Interviewer: The target is mesotocin-neurophysin MT from Bufo japonicus, with this sequence: SVIDFMDVRKCIPCGPRNKGHCFGPNICCGEELGCYFGTTETLRCQEENFLPSPCESGRKPCGNNGGNCARSGICCNHESCTMDPACEQDSVFS

The starting binder is a nanobody, numbered sequentially along its chain: QVQLVETGGGLVQPGGSLRLSCTASGFTFSNYAMNWVRQAPGKGLEWLSGISGSGSIIYYADSVKGRFTISRDNAKNTLYLQMNSLQPDDTAVYFCAKNPEEGDSIVIGRDDMIWGQGTQVTVSS

In silico complex, binder last:
Amino acid sequence: SVIDFMDVRKCIPCGPRNKGHCFGPNICCGEELGCYFGTTETLRCQEENFLPSPCESGRKPCGNNGGNCARSGICCNHESCTMDPACEQDSVFS
Amino acid sequence: QVQLVETGGGLVQPGGSLRLSCTASGFTFSNYAMNWVRQAPGKGLEWLSGISGSGSIIYYADSVKGRFTISRDNAKNTLYLQMNSLQPDDTAVYFCAKNPEEGDSIVIGRDDMIWGQGTQVTVSS
Repeated sequence: SVIDFMDVRKCIPCGPRNKGHCFGPNICCGEELGCYFGTTETLRCQEENFLPSPCESGRKPCGNNGGNCARSGICCNHESCTMDPACEQDSVFS
Repeated sequence: QVQLVETGGGLVQPGGSLRLSCTASGFTFSNYAMNWVRQAPGKGLEWLSGISGSGSIIYYADSVKGRFTISRDNAKNTLYLQMNSLQPDDTAVYFCAKNPEEGDSIVIGRDDMIWGQGTQVTVSS
């Protein structure tokens, strides 16, 4: 809609039962799945190379190289993933 | 019980090479994918490379592709990382990690992964 500027699509779903999302051509992550690398679970992520428009993986930016939080504790960009405390769920609970 | 013991770390000059080893016990080594991960001073853990149980599927992070080579010897229950062209930014504690599930999938970020104690690699003049 006009309010959301929905030009940016979600990246291709991947992994078991399509419960993951692509973060790079060889990276598929989901909250319950963890992150898969270079295996059958990431094959659909190669299809992103043939799509003409960029996509959005995750919602929370992280890292210094264009990453997004892939699950609690993990930051991924299209090339790699790191463990990142900024991606832990809610920063303030007592 | 499952144990992973990393060896082969040390001090090396820039441009040098090291070979890390990870000896595994307490599980059927050939049935599980294995990973190398490092932690540089003041930074989070960085996944580097993974290898399937059979050795047929190998993946590298772009930061080490072309310089590092992962391999395994299932007869010796040992995982290796050959590190070439080392630079000061490669200074870190290096850990091997066991996938929690059998199969050829390479996965990280699971709470049930098992890690070794790590081996220190320092690249300095």

Designer: All structures and outcomes here are computed by a prediction model rather than measured, so real binding may differ.

Interviewer: With the starting design as the reference, what does I108V in the binder's CDR3 do?

Designer: Predicted binding stays about the same. Valine keeps the backbone hydrogen bond to target C35 and still rests against target F37, so isoleucine's extra carbon seems to add little. Elsewhere, binder W47 and Y59 gain hydrogen bonds to target C81 and N26, and binder D111 forms a salt bridge with target R71, without a net benefit. I108 stays.

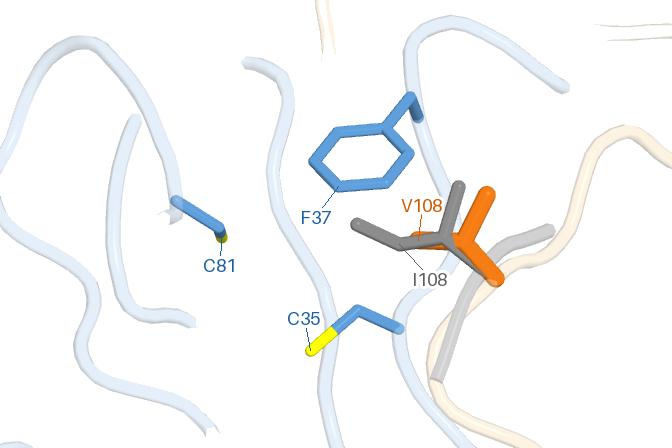
I108V with target C35, F37 and C81, showing the old side chain in gray, the new one in orange and target residues in blue. The close-ups each come from a single predicted structure, whose polar contacts are dashed; the text follows the consensus of the predictions, so the two can differ.

Interviewer: What about R110I, further along that loop?

Designer: This mutant is predicted to bind worse. The arginine lies against target L33, but with isoleucine the binder cannot be placed reliably, so the contacts do not reveal the cause.

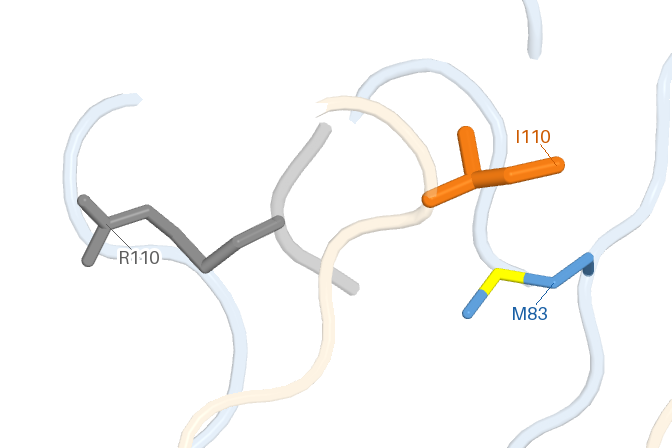
R110I with target M83, the old binder superimposed on the new pose.

Interviewer: And G109I, next door?

Designer: That is a predicted loss. The glycine's backbone hydrogen bonds to target R71, and the mutant's position on the target is uncertain. Glycine needs little room and allows unusual backbone angles, so a branched side chain may crowd or strain the loop.

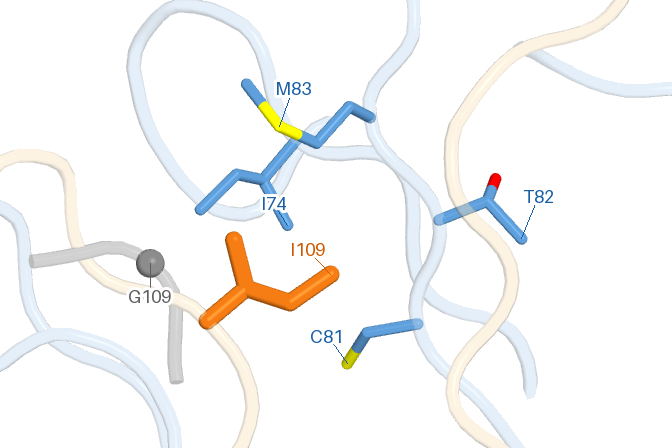
G109I with target I74, C81, T82 and M83.

Interviewer: How does I106W, also in CDR3, fare?

Designer: It is predicted to bind more weakly. Binder I106 pairs its backbone with that of target F37 and leans on target T39. A bulky indole might disturb that pairing, though there is no dependable model of the mutant complex to show it.

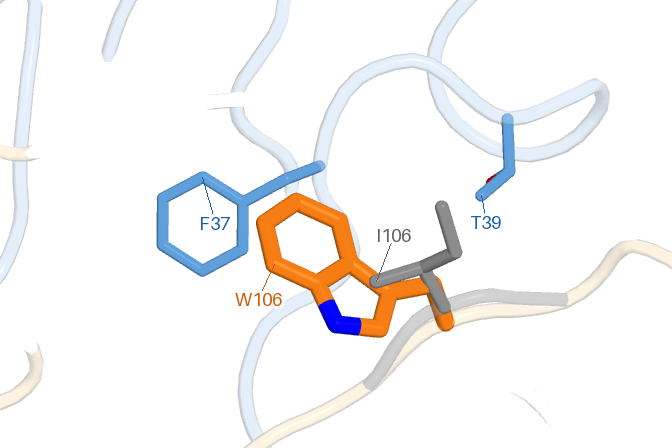
I106W with target F37 and T39.

Interviewer: What happens with D111E, which lengthens an acidic CDR3 side chain?

Designer: Predicted binding is essentially unchanged, and D111 stays. Aspartate only grazes target R71, and glutamate finds no lasting partner. Binder I57 and Y59 gain contacts around target G38, while others disappear, including the backbone bond from binder L45 to target M83. These shifts may cancel.

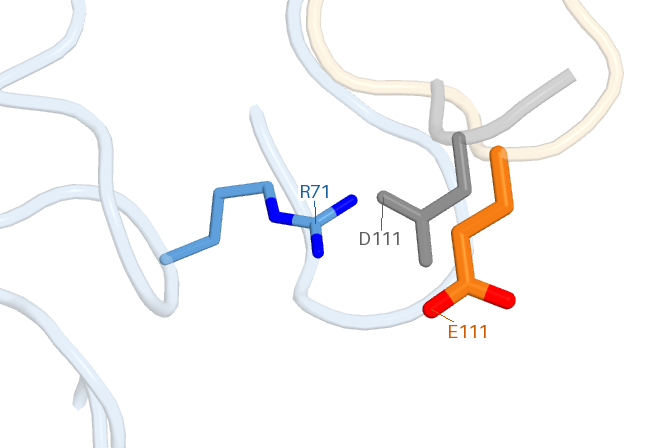
D111E with target R71.

Interviewer: What about I57T/G109E, changing CDR2 and CDR3 together?

Designer: The pair is predicted to bind worse. Binder I57 only brushes target G38 and T39, while G109 has its backbone bond to target R71. The new contacts are uncertain. Losing glycine is a plausible cause, given G109I, but the two replacements cannot be separated here.

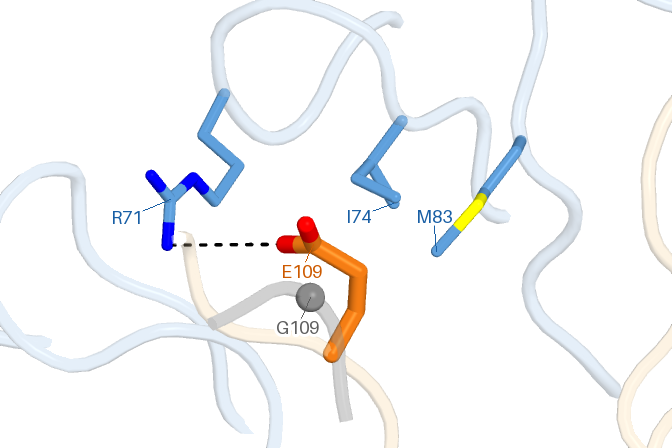
G109E with target R71, I74 and M83.

Interviewer: And R110H on its own?

Designer: There is a slight predicted loss. Histidine is shorter than arginine and mostly uncharged, so it may not reproduce the contact with target L33, but its placement is too doubtful to tell.

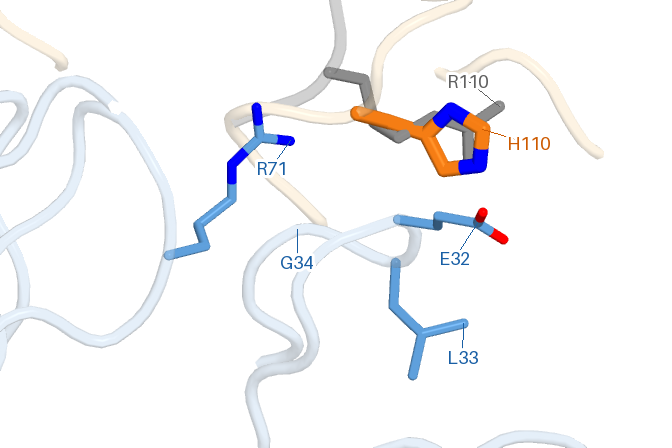
R110H with target E32, L33, G34 and R71.

Interviewer: What comes of S105N/G109M, both in CDR3?

Designer: The mutant is predicted to bind more weakly, leaving the starting design as the reference. Binder S105 sits against target Y36 and hydrogen bonds to target E41, while G109 bonds to target R71. Enlarging either small residue could spoil the fit, and no trustworthy pose emerges to distinguish them.

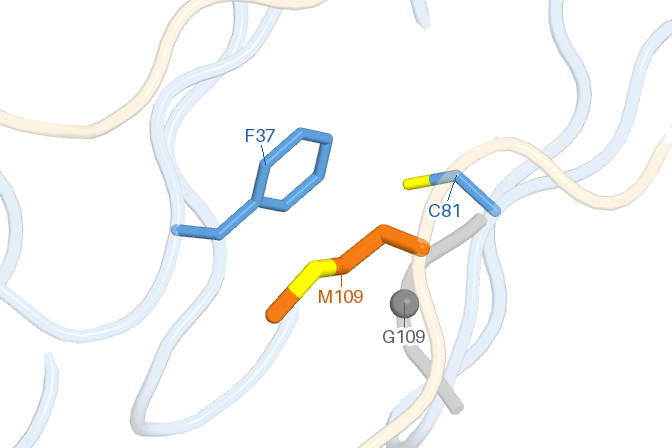
G109M with target F37 and C81, the old binder overlaid on the new pose.

Interviewer: What does I108W do?

Designer: It is predicted to bind better and becomes the reference. Tryptophan retains isoleucine's backbone bond to target C35 and its contact with target F37, and also reaches target I74, C81, T82 and M83. That patch is largely nonpolar, so the broad ring probably helps by covering surface that isoleucine leaves open.

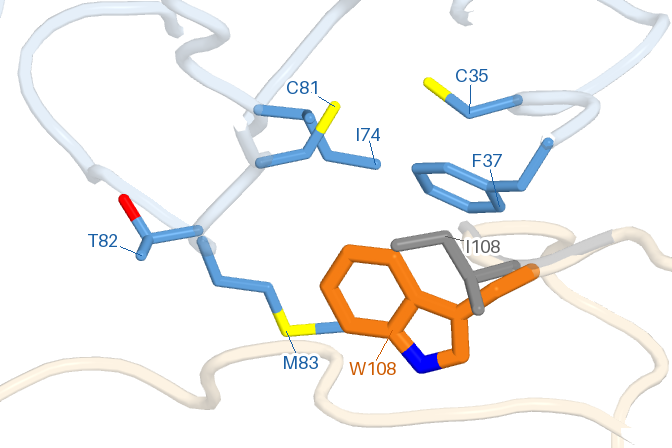
I108W with target C35, F37, I74, C81, T82 and M83.

Interviewer: With W108 in place, how does Y59L in CDR2 fare?

Designer: It brings a predicted loss, so Y59 stays. The tyrosine hydrogen bonds to target N26 and lies along target N26, F37 and G38. Leucine's side chain cannot form hydrogen bonds, which may matter beside this loop, although the mutant's arrangement is unresolved.

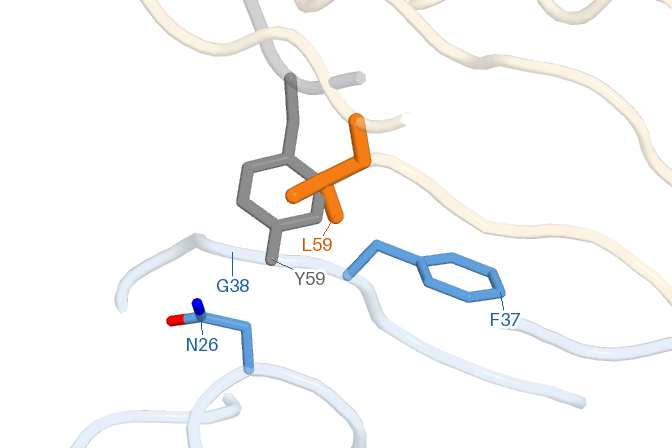
Y59L with target N26, F37 and G38.

Interviewer: And S105Y/R110T in CDR3?

Designer: That combination is predicted to bind worse and is dropped. It replaces the serine bonded to target E41 and the arginine that now lies against target L33 and G34. Tyrosine may be too large, or threonine too short, but without a reliable pose neither can be singled out.

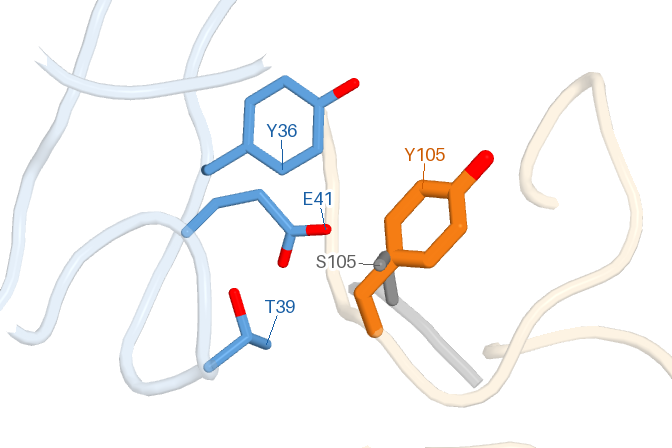
S105Y with target Y36, T39 and E41.

Interviewer: What about Y59Q/W108F?

Designer: This mutant is predicted to bind more tightly, and both replacements enter the reference. Glutamine gives up tyrosine's bond to target N26, stays against target F37 and G38, and hydrogen bonds to the G38 backbone. Phenylalanine keeps target C35, F37, C81 and M83 as partners but loses I74 and T82. Binder I57 also settles against target T39. This comparison alone cannot say which replacement helps.

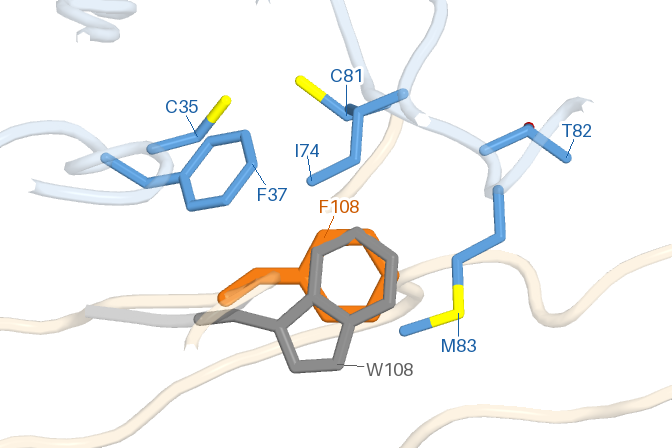
W108F with target C35, F37, I74, C81, T82 and M83.

Interviewer: From there, what does G53A/Q59Y in CDR2 do?

Designer: The result is a predicted loss, so the reference holds. Binder position 53 has no persistent target contact with either side chain. Tyrosine regains target N26 but lacks glutamine's bond to the target G38 backbone, and binder I57 leaves target T39. Those losses may outweigh new contacts by binder E46 and V107, though alanine could also alter the loop's shape.

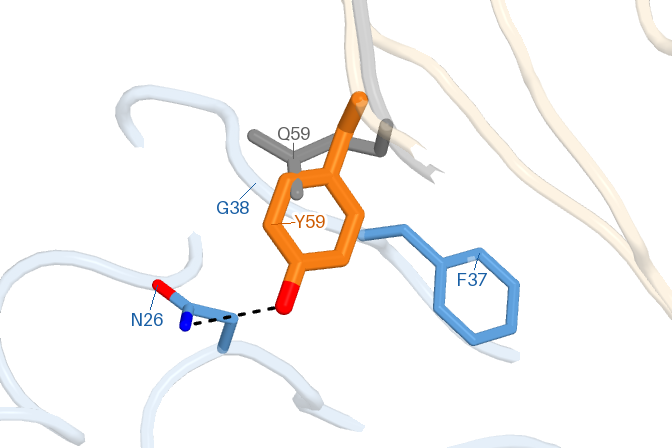
Q59Y with target N26, F37 and G38.

Interviewer: How does R110I behave alongside Q59 and F108?

Designer: This time predicted binding hardly moves, and R110 is retained. Arginine rests on target L33 and G34, whereas isoleucine only skims them and target R71. The same replacement is a predicted loss in the starting design, so the rest of this interface may depend less on the arginine.

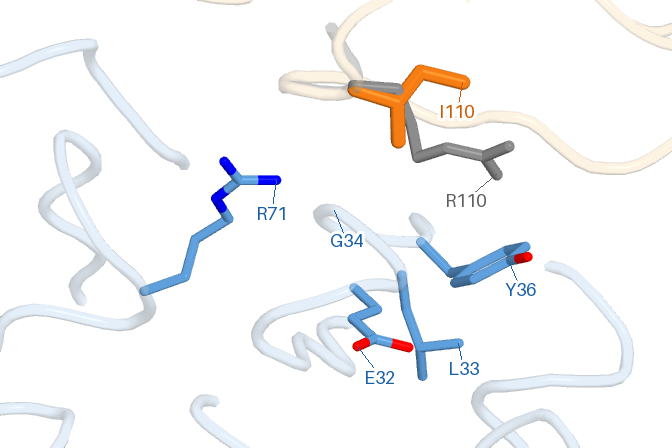
R110I with target E32, L33, G34, Y36 and R71.

Interviewer: And V107F, in the middle of CDR3?

Designer: It is predicted to bind more weakly, so valine stays. Both side chains touch target Y36, and the ring finds no new partner. Meanwhile binder Q59 loses contact with target F37, and binder R110 with target G34, suggesting that the added bulk displaces other parts of the interface.

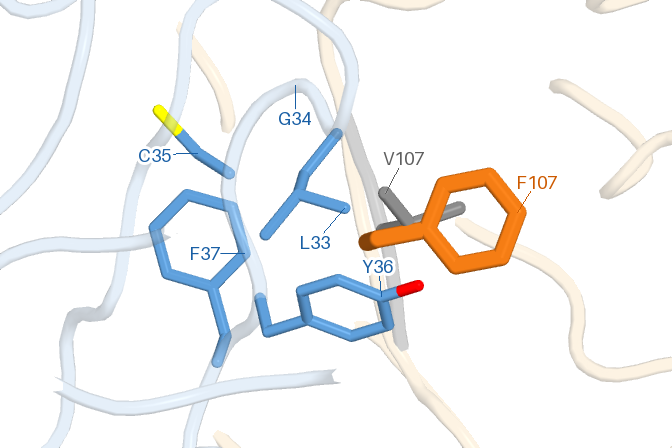
V107F with target L33, G34, C35, Y36 and F37.

Interviewer: What happens with F108W?

Designer: It gives a predicted gain, and the reference now carries Q59 and W108. Both residues bond to the target C35 backbone and meet target F37, C81 and M83, so the contacts do not explain the difference. The larger ring may simply cover them more fully. This design also differs from the earlier I108W mutant only by Y59Q, so the two successive predicted gains point to glutamine as beneficial in itself.

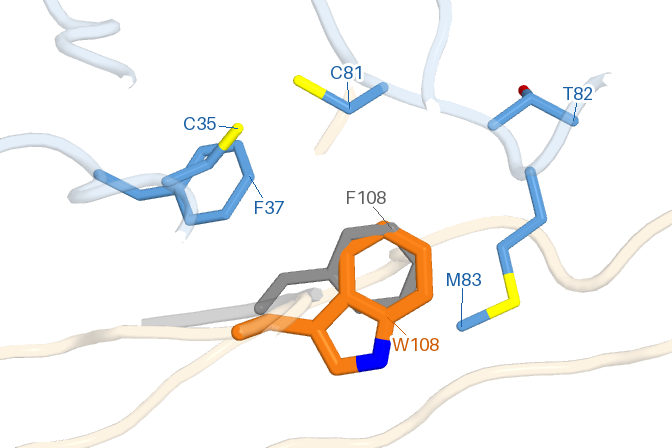
F108W with target C35, F37, C81, T82 and M83.

Interviewer: What about Q59Y/E101D, across CDR2 and CDR3?

Designer: It is predicted to bind far worse and is not kept. Glutamine here touches just target G38, and tyrosine adds target N26 and F37. Binder E101 has a faint contact with target Y36 that aspartate lacks. Despite some gains elsewhere, binder W47 loses its backbone hydrogen bonds with target S80 and C81, and binder W108 loses target F37. The binder may be sitting less favorably, but either replacement could contribute.

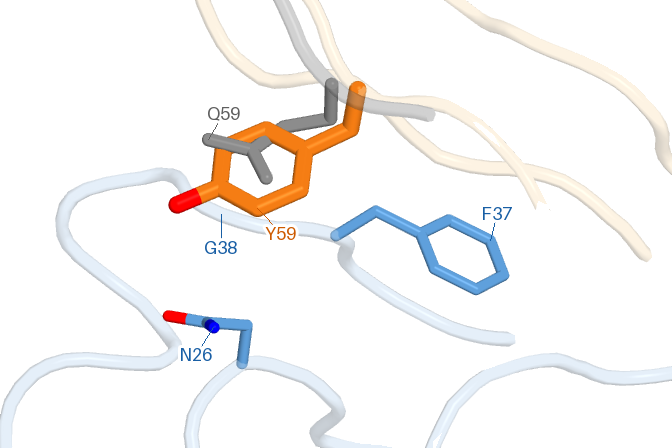
Q59Y with target N26, F37 and G38.

Interviewer: And W108V?

Designer: That is a large predicted loss. Tryptophan bonds to the target C35 backbone and spans target F37, C81 and M83, while the valine mutant has no credible placement. Valine is probably too short to cover that patch. Its near equivalence to isoleucine in the starting design fits, since there both side chains reach only target F37.

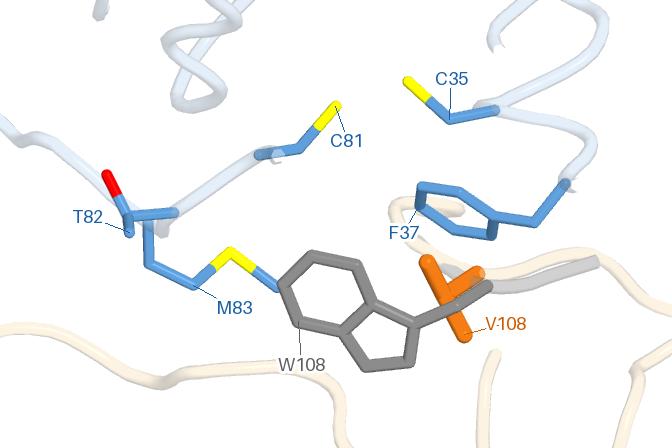
W108V with target C35, F37, C81, T82 and M83.

Interviewer: Which design comes out best overall?

Designer: The one carrying Y59Q/I108W is predicted to bind far better than the start, with moderate confidence in its modelled interface. Its sequence is: QVQLVETGGGLVQPGGSLRLSCTASGFTFSNYAMNWVRQAPGKGLEWLSGISGSGSIIQYADSVKGRFTISRDNAKNTLYLQMNSLQPDDTAVYFCAKNPEEGDSIVWGRDDMIWGQGTQVTVSS

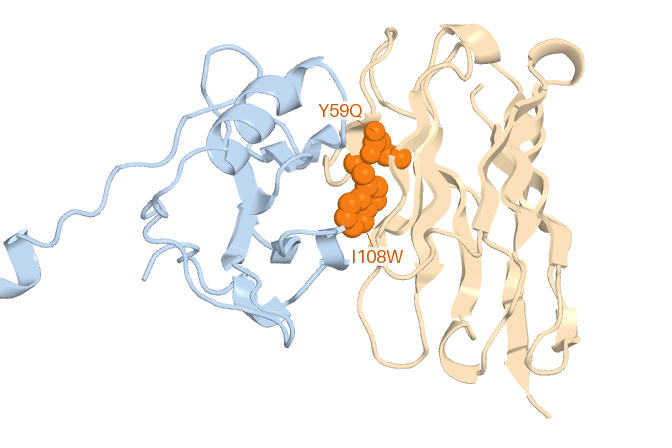
The whole final complex, with the target in pale blue, the binder in pale orange and the Y59Q/I108W side chains as orange spheres.

Interviewer: So what does this target want from a binder?

Designer: The predictions favor backbone pairing supported by a large aromatic side chain. Binder positions 106 and 108 pair with target F37 and C35, while the binder's framework residues L45 and W47 pair with target M83 and C81. At binder position 108, facing the nonpolar patch of target F37, C81 and M83, tryptophan is preferred to phenylalanine, isoleucine or valine. At binder position 59, beside target G38, polar and flexible glutamine is favored over tyrosine, even though tyrosine touches more of the target, and leucine is disfavored.

Around that core, the favored design keeps binder S105 bonded to target E41, R110 against target L33 and G34, and G109 and D111 engaged with target R71. Glutamate is tolerated at binder position 111, and the need for arginine at 110 depends on the background. The predictions argue against aromatic bulk at binder positions 106 and 107, against replacing glycine at 109 with a large residue, and above all against shrinking 108 to a small aliphatic side chain.